The starting design was an antibody Fv that sat against a largely helical face of the ribonuclease VapC from Hyphomicrobiales. Heavy CDR-H1 and CDR-H3 supplied most of the interface, with light CDR-L2 alongside. Nothing was measured in the laboratory: all structures and outcomes were computed predictions.

Target sequence: MIGVDTNVLVRLFVDDDHRQHKLAVRFFDERSADDAVFISVVTVVEFFWVMKRTYKRKPAAILDLLTGMLESEDAIFEKADEIRQVIALARQTGADLADLLIARSGQMAGCRTSVTFDQPAAKLASGMELLK

Starting design: VH: QVQLVQSGSELKKPGASVKVSCKASGYMIRIYFINWVRQAPGQGLEWMGWINTGTGKPTYAQGFTGRFVFSLDTSVSTAYLQISSLKAEDTAVYYCARALLDLRPDNRFLNTIDVWGQGTTVTVSS VL: DIQMTQSPSTLSASVGDRVTITCRASQSISNYLAWYQQKPGKAPKLLIYKASSLESGVPSRFSGSGSGTEFTLTISSLQPDDFATYYCQQNYDKPFTFGQGTKLEIK

In silico complex, binder last:
């Protein structure tokens, strides 16, 4: 089992560096259920942010990429079931995936709420409140 | 190691149905779109559409929205093309092909085909 | 639909020749163009993608150029293995249309 960082995952889905894109494709093609790729929650959050903020991709398209990987036997996600639920909630509500994962992580640790300065997060992400 | 292996050739009469299989091996099928491409005898290549293997959602080119059905069985890593009510003009070689995902700045997926199946000849004769 | 027009339809050449095949799009497709090689009875094979990027394992005598509406595939020194039919395909927008093909024949 081999872990990947955000940049490897980005290069799989974005061909802005052709050599690295082909290397990422080959790396993922070489994975199997016996030698799966591991994707941490930290990598999921960073991947979403980089694709959205740096590469200006729309949330719906980024969620589709993650969904495809979550359903692969050759990829193992940290907290896969929680990530699936949070992706479904992001599609339903329009809330940012990272905000929902922050709120979910707090809830699982016993937090009664999570606070934010981000008005969209407070309005859309269940379990978040605006700090004022 | 990356392979798309298609089912064998079919000889059919007009009005029958055919189901072509495309078994994927050596890669993560669910993160790549599968295209279907038609080539009539002595003719060029024609894009029929693709299936998003992550969601199972098919997309058809105009002219392939009716008698042509793309489907996916992820438990056996196999995509299918079903053609109903076969006509003589359906005689062709049918290819499945892997499209790499490249999410463009305009949020469209590129359709770069890097791996082709060997093709399945469907012959429809009266 | 974006129409792709290849020229010539048939090209006769000798081993060692430099050959050029042209593909024209009915509207701008940026650099979202691929080239495929197909031999009789065989599946197509990817040669070039994004107009100029060489696929792994493809000999360096193959090259692609162009953007917008005009694209070329060049074989710098023709080899016996290169006699085949060549197709361009636009990857810009659905339906992802192919050119009509160019048959490269031995002279």
């Amino acid at each position: 089992m081999i872990g990947v960082d955000t940049n490897v995952l980005v290069r799989l889905f974005v061909d802005d560096d052709h050599r690295q894109h082909k290397l990422a494709v080959r790396f993922f093609d070489e994975r199997s259920a016996d030698d799966a790729v591991f994707i941490s929650v930290v990598t999921v959050v960073e991947f979403f942010w980089v694709m959205k903020r740096t590469y200006k991709r729309k949330p719906a398209a980024i969620l589709d990429l993650l969904t495809g990987m979550l359903e692969s036997e050759d990829a193992i996600f940290e907290k896969a079931d929680e990530i699936r639920q949070v992706i479904a909630l992001a599609r339903q509500t329009g809330a940012d995936l990272a905000d929902l994962l922050i709120a979910r992580s707090g809830q699982m640790a016993g937090c009664r709420t999570s606070v934010t300065f981000d008005q969209p997060a407070a309005k859309l992400a269940s379990g978040m409140e605006l700090l004022k | 190691q990356v392979q798309l292996v298609q089912s064998g050739s079919e000889l059919k009469k007009p009005g029958a149905s055919v189901k072509v299989s495309c078994k994927a091996s050596g890669y993560m099928i669910r993160i790549y779109f599968i295209n279907w491409v038609r080539q009539a005898p002595g003719q060029g290549l024609e894009w029929m559409g693709w299936i998003n293997t992550g969601t199972g959602k098919p997309t058809y080119a105009q002219g392939f929205t009716g008698r042509f059905v793309f489907s996916l069985d992820t438990s056996v890593s196999t995509a299918y093309l079903q053609i109903s009510s076969l006509k003589a003009e359906d005689t062709a070689v049918y290819y499945c092909a892997r499209a790499l995902l490249d999410l463009r700045p305009d949020n469209r997926f590129l359709n770069t085909i890097d791996v082709w199946g060997q093709g399945t000849t469907v012959t429809v004769s009266s | 639909d974006i129409q792709m027009t290849q020229s010539p339809s048939t090209l006769s050449a000798s081993v060692g020749d430099r050959v050029t095949i042209t593909c024209r799009a009915s509207q701008s497709i940026s650099n979202y163009l691929a080239w495929y090689q197909q031999k009789p009875g065989k599946a197509p094979k990817l040669l070039i993608y994004k107009a100029s990027s060489l696929e792994s394992g493809v000999p360096s005598r193959f090259s692609g150029s162009g953007s917008g509406t005009e694209f070329t595939l060049t074989i710098s020194s023709l080899q016996p293995d290169d006699f085949a039919t060549y197709y361009c395909q636009q990857n810009y927008d659905k339906p992802f249309t192919f050119g009509q093909g160019t048959k490269l024949e031995i002279k």

Numbering runs sequentially along each chain, and binder residues are marked heavy or light. Each mutant was compared with the parent sequence, meaning the best design up to that point.

The first mutant was heavy G26L+Y27P+Y32K, in CDR-H1. Heavy G26 had grazed target D29, heavy Y27 had rested against it, and heavy Y32 had hydrogen-bonded to it. The mutant was predicted to be a far weaker hit than the parent sequence. It could not be placed reliably on the target, so neither its contacts nor the responsible change could be identified.

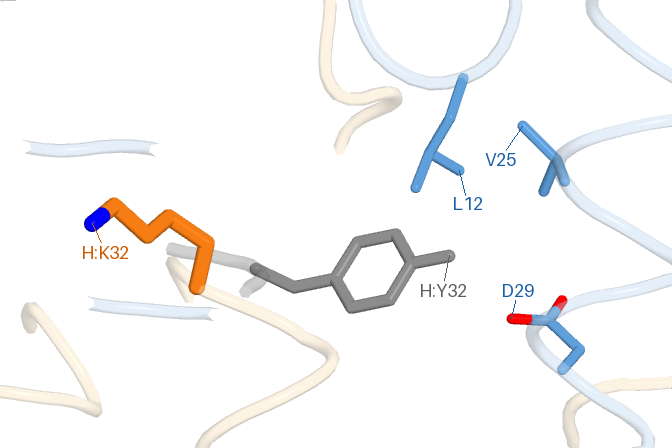
Heavy Y32K near target L12, V25 and D29, with the old side chain gray, the new one orange and target residues blue. Only one of the repeated predictions is pictured each time, with dashes for its possible hydrogen bonds; some don't hold up in repeat predictions, and the text doesn't count them.

Heavy L103T replaced a CDR-H3 leucine that lay against target R57 and A61 and hydrogen-bonded through its backbone to target F13 and R57. Carrying this change, the binder was predicted to bind far worse. No dependable pose emerged, but the β-branched threonine may have disfavored the loop shape needed for those backbone bonds.

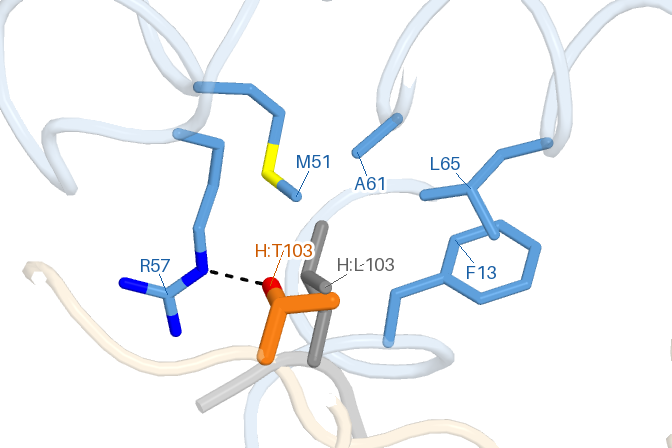
Heavy L103T with target F13, M51, R57, A61 and L65.

Heavy R104G removed the side chain of a CDR-H3 residue whose backbone hydrogen-bonded to target R57. In the model, this made the binder engage the target better, and the change was kept. Glycine preserved the backbone bond, although light K50 lost its salt bridge to target D15. Removing a positive charge near target R57, or freeing the loop to bend, may have helped.

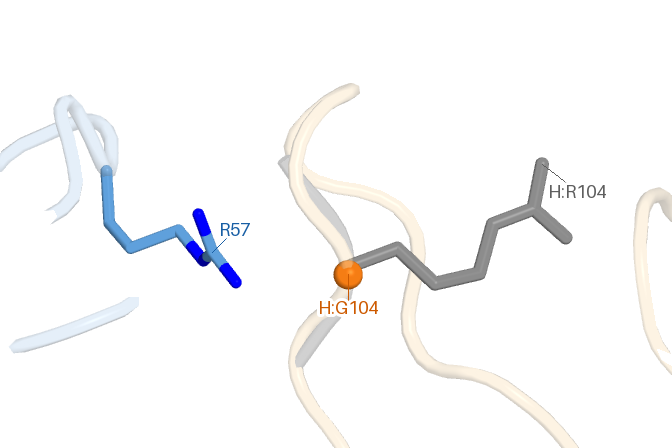
Heavy R104G with target R57.

Heavy G54N+L101K+L103Y spanned CDR-H2 and CDR-H3. Heavy G54 had brushed target T67 and G68, heavy L101 had leaned on target F13, and heavy L103 had contacted target F13, R57 and A61. With these changes, the complex was expected to be far more stable, and the mutant became the parent sequence. All three new residues reached target D64: heavy N54 and Y103 by hydrogen bonds, and heavy K101 by a salt bridge. Heavy Y103 also lay against target A61 and L65, while heavy Y32 lost its bond to target D29. Surrounding the target D64 carboxylate with donors and a countercharge plausibly drove the gain, though no single change could be credited.

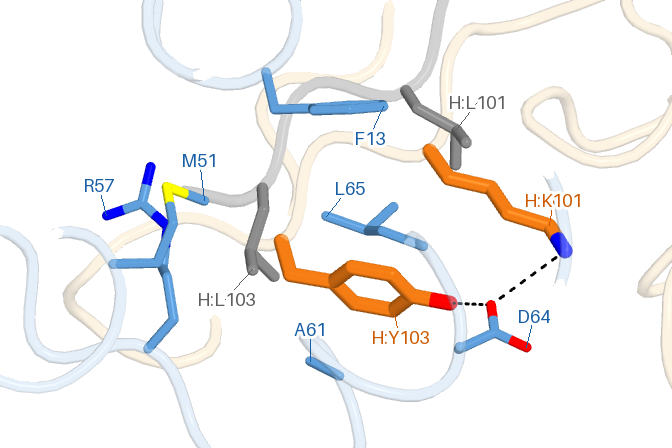
Heavy L103Y+L101K with target F13, M51, R57, A61, D64 and L65.

Light Y49D altered a framework tyrosine beside CDR-L2 that had rested on target K22. The modelled complex appeared more stable than that of the parent sequence, and the change was carried forward. The aspartate formed a salt bridge with target K22 and touched target H18. That charge pairing probably outweighed its proximity to the acidic target D15.

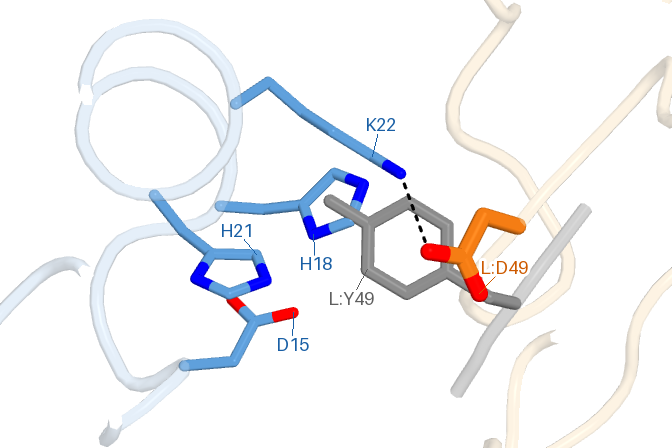
Light Y49D with target D15, H18, H21 and K22.

Heavy Y27N+P105H+N107I involved CDR-H1 and CDR-H3. Heavy Y27 had skimmed target D29 and D74, heavy P105 had sat against target D16, and heavy N107 had hydrogen-bonded to target R57. Given these changes, the model expected greatly diminished binding. Heavy H105 bonded to target D16, but heavy N27 made only glancing contacts and heavy I107 scarcely reached target R57. Isoleucine's inability to replace the amide's hydrogen bond may have contributed, as may a lost bond between heavy N54 and target D64.

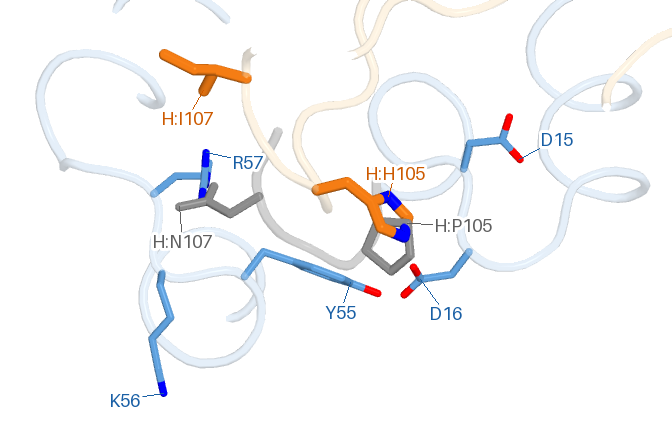
Heavy P105H+N107I with target D15, D16, Y55, K56 and R57.

Heavy M28I+Y103L + light D49Y combined a CDR-H1 change with two reversions. Heavy M28 had nestled among target F28, S72, D74 and A75. Heavy Y103 by now paired its backbone with target F13 and D15 and rested on target R57, while light D49 bridged to target K22. This mutant was a far weaker predicted hit. Heavy I28 met target M69 but left target F28 and A75, heavy L103 resumed its original contacts, and light Y49 hardly met the target. Poorer nonpolar packing and the missing salt bridge were plausible but inseparable causes.

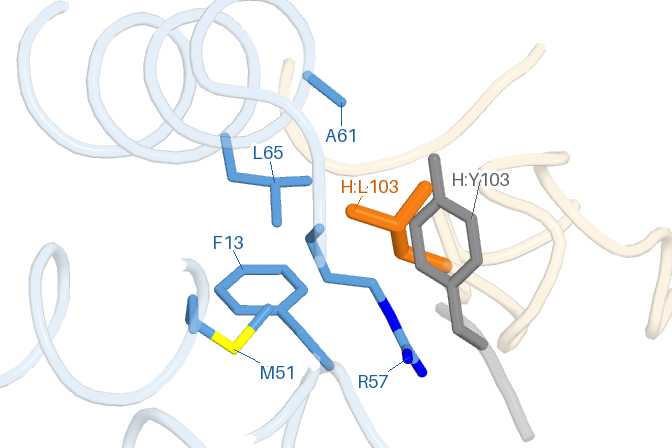
Heavy Y103L with target F13, M51, R57, A61 and L65.

Heavy Y103F+P105T+N107Y altered CDR-H3 residues that together had contacted target F13, D15, D16 and R57. Carrying them, the binder was computed to bind far worse than the parent sequence. Heavy F103 settled against target F13 and L65, while heavy T105 and Y107 found no consistent partner. Heavy N54 and K101 also lost bonds to target D64, suggesting that the disturbance spread beyond the changed positions.

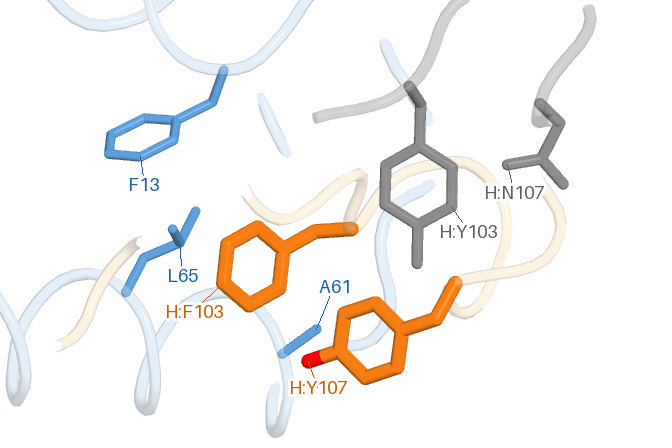
Heavy Y103F+N107Y with target F13, A61 and L65, the old binder superposed on the new pose.

Heavy K101P replaced the lysine that formed a salt bridge with target D64 and lay along target L65. The change made the binder engage the target worse in the prediction. Proline held no lasting contact, and heavy N54 also lost a hydrogen bond to target D64. A weakened hold on that aspartate was the likely cause.

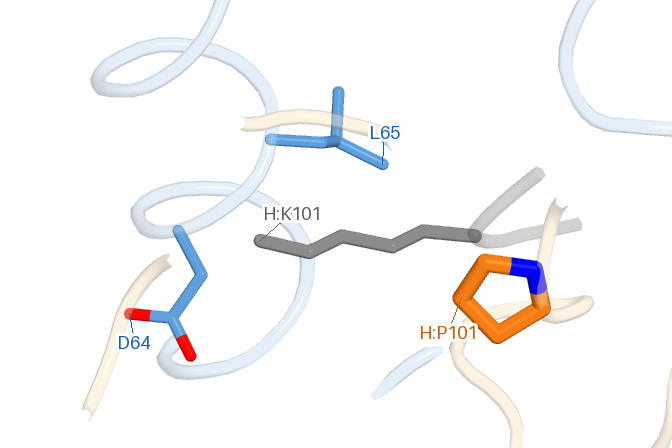
Heavy K101P with target D64 and L65.

Heavy G26S+G104P + light K50N affected three loops. Heavy G26 had grazed target D29, and the heavy G104 backbone had bonded to target R57. Light K50 had bonded to the backbone of target D15 and touched target H18. With these changes, the complex was expected to be far less stable. Light N50 hydrogen-bonded to target D15 and H18, and heavy S26 brushed target D74, but heavy P104 lost the bond to target R57. Proline, which is rigid and lacks an amide hydrogen, may have distorted the loop, although its effect was not isolated.

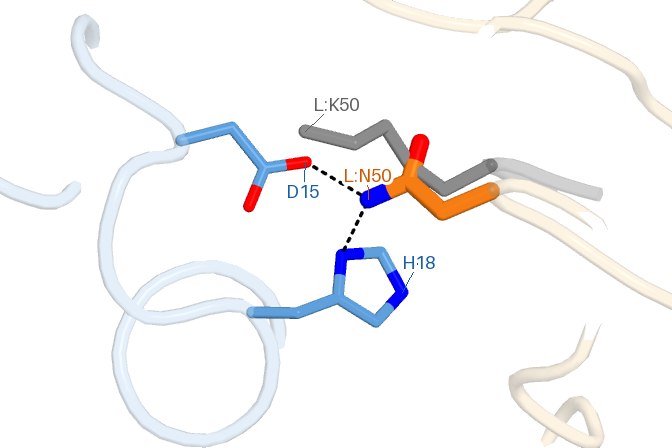
Light K50N with target D15 and H18.

Heavy K101R exchanged the lysine contacting target D64 and L65 for another cation. The computed complex appeared less stable than that of the parent sequence. Arginine kept the salt bridge and added a bond to the backbone of target D64, but no longer lay along target L65. Charge alone therefore seemed insufficient, and the slimmer lysine may have fitted better.

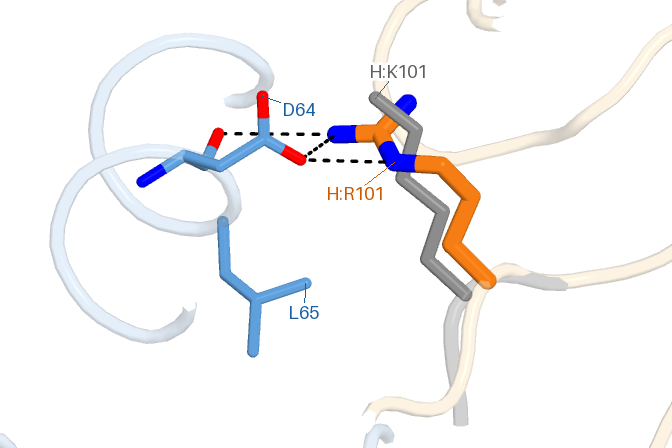
Heavy K101R with target D64 and L65.

Heavy Y103R replaced the tyrosine that rested on target R57 and shared backbone bonds with target F13 and D15. Given this change, the model expected sharply diminished binding. Those contacts persisted, but the new positive charge lay close to target R57, making repulsion the probable explanation.

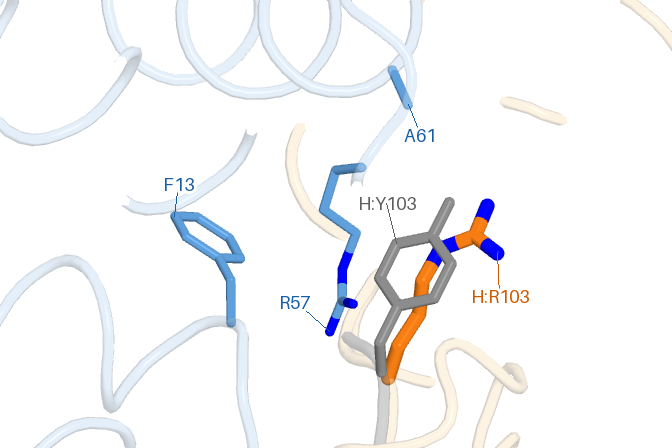
Heavy Y103R with target F13, R57 and A61.

Heavy Y103N put a small neutral amide in place of the same tyrosine, next to target F13, D15 and R57. The mutant was predicted to be a hit comparable to the parent sequence, which was retained. Asparagine made no persistent contact, but heavy N52 and K101 gained contacts with target D64, and heavy L100 with target F13. These may have compensated, implying that the aromatic ring was dispensable.

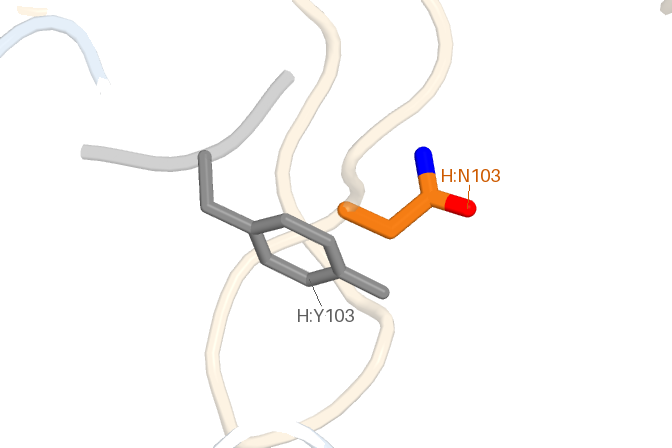
Heavy Y103N, the old binder superposed on the new pose, with no target residue near enough to draw.

Light K50R altered the CDR-L2 lysine that touched target H18 and bonded to the backbone of target D15. Carrying it, the binder was predicted to bind like the parent sequence, and the change was not adopted. Arginine kept both contacts and added a salt bridge to target D15. The contacts did not explain why this brought no benefit.

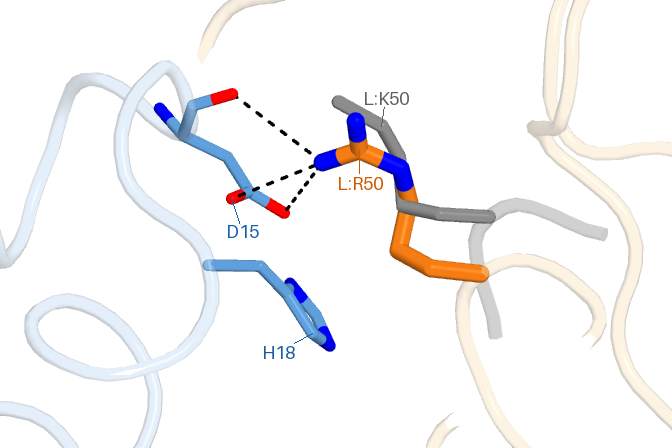
Light K50R with target D15 and H18.

The best design overall carried heavy G54N+L101K+L103Y+R104G + light Y49D. Its interface was modelled with confidence, and it was predicted to bind far better than the starting design.

Final design: VH: QVQLVQSGSELKKPGASVKVSCKASGYMIRIYFINWVRQAPGQGLEWMGWINTNTGKPTYAQGFTGRFVFSLDTSVSTAYLQISSLKAEDTAVYYCARALKDYGPDNRFLNTIDVWGQGTTVTVSS VL: DIQMTQSPSTLSASVGDRVTITCRASQSISNYLAWYQQKPGKAPKLLIDKASSLESGVPSRFSGSGSGTEFTLTISSLQPDDFATYYCQQNYDKPFTFGQGTKLEIK

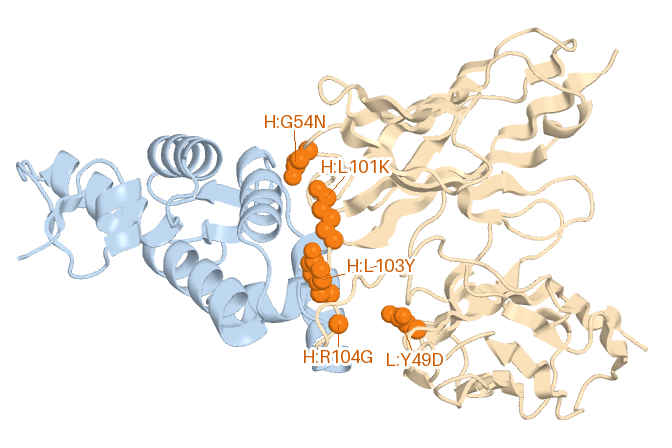
The whole final complex, with the target pale blue, the binder pale orange and side chains differing from the start as orange spheres.

The predictions favored a binder that met target D64 with a hydrogen-bonding amide at heavy 54 and a lysine at heavy 101, and met target K22 with an acid at light 49 alongside light E55. They preferred glycine to arginine at heavy 104, and accepted tyrosine or asparagine at heavy 103 and lysine or arginine at light 50. The favored interface also retained nonpolar packing by heavy M28 and I31, the salt bridge from heavy R98 to target D29, and the hydrogen bond from heavy N107 to target R57. The predictions argued against arginine or threonine at heavy 103, proline or arginine at heavy 101, and the tested combinations that reworked CDR-H1 or replaced heavy P105 and N107.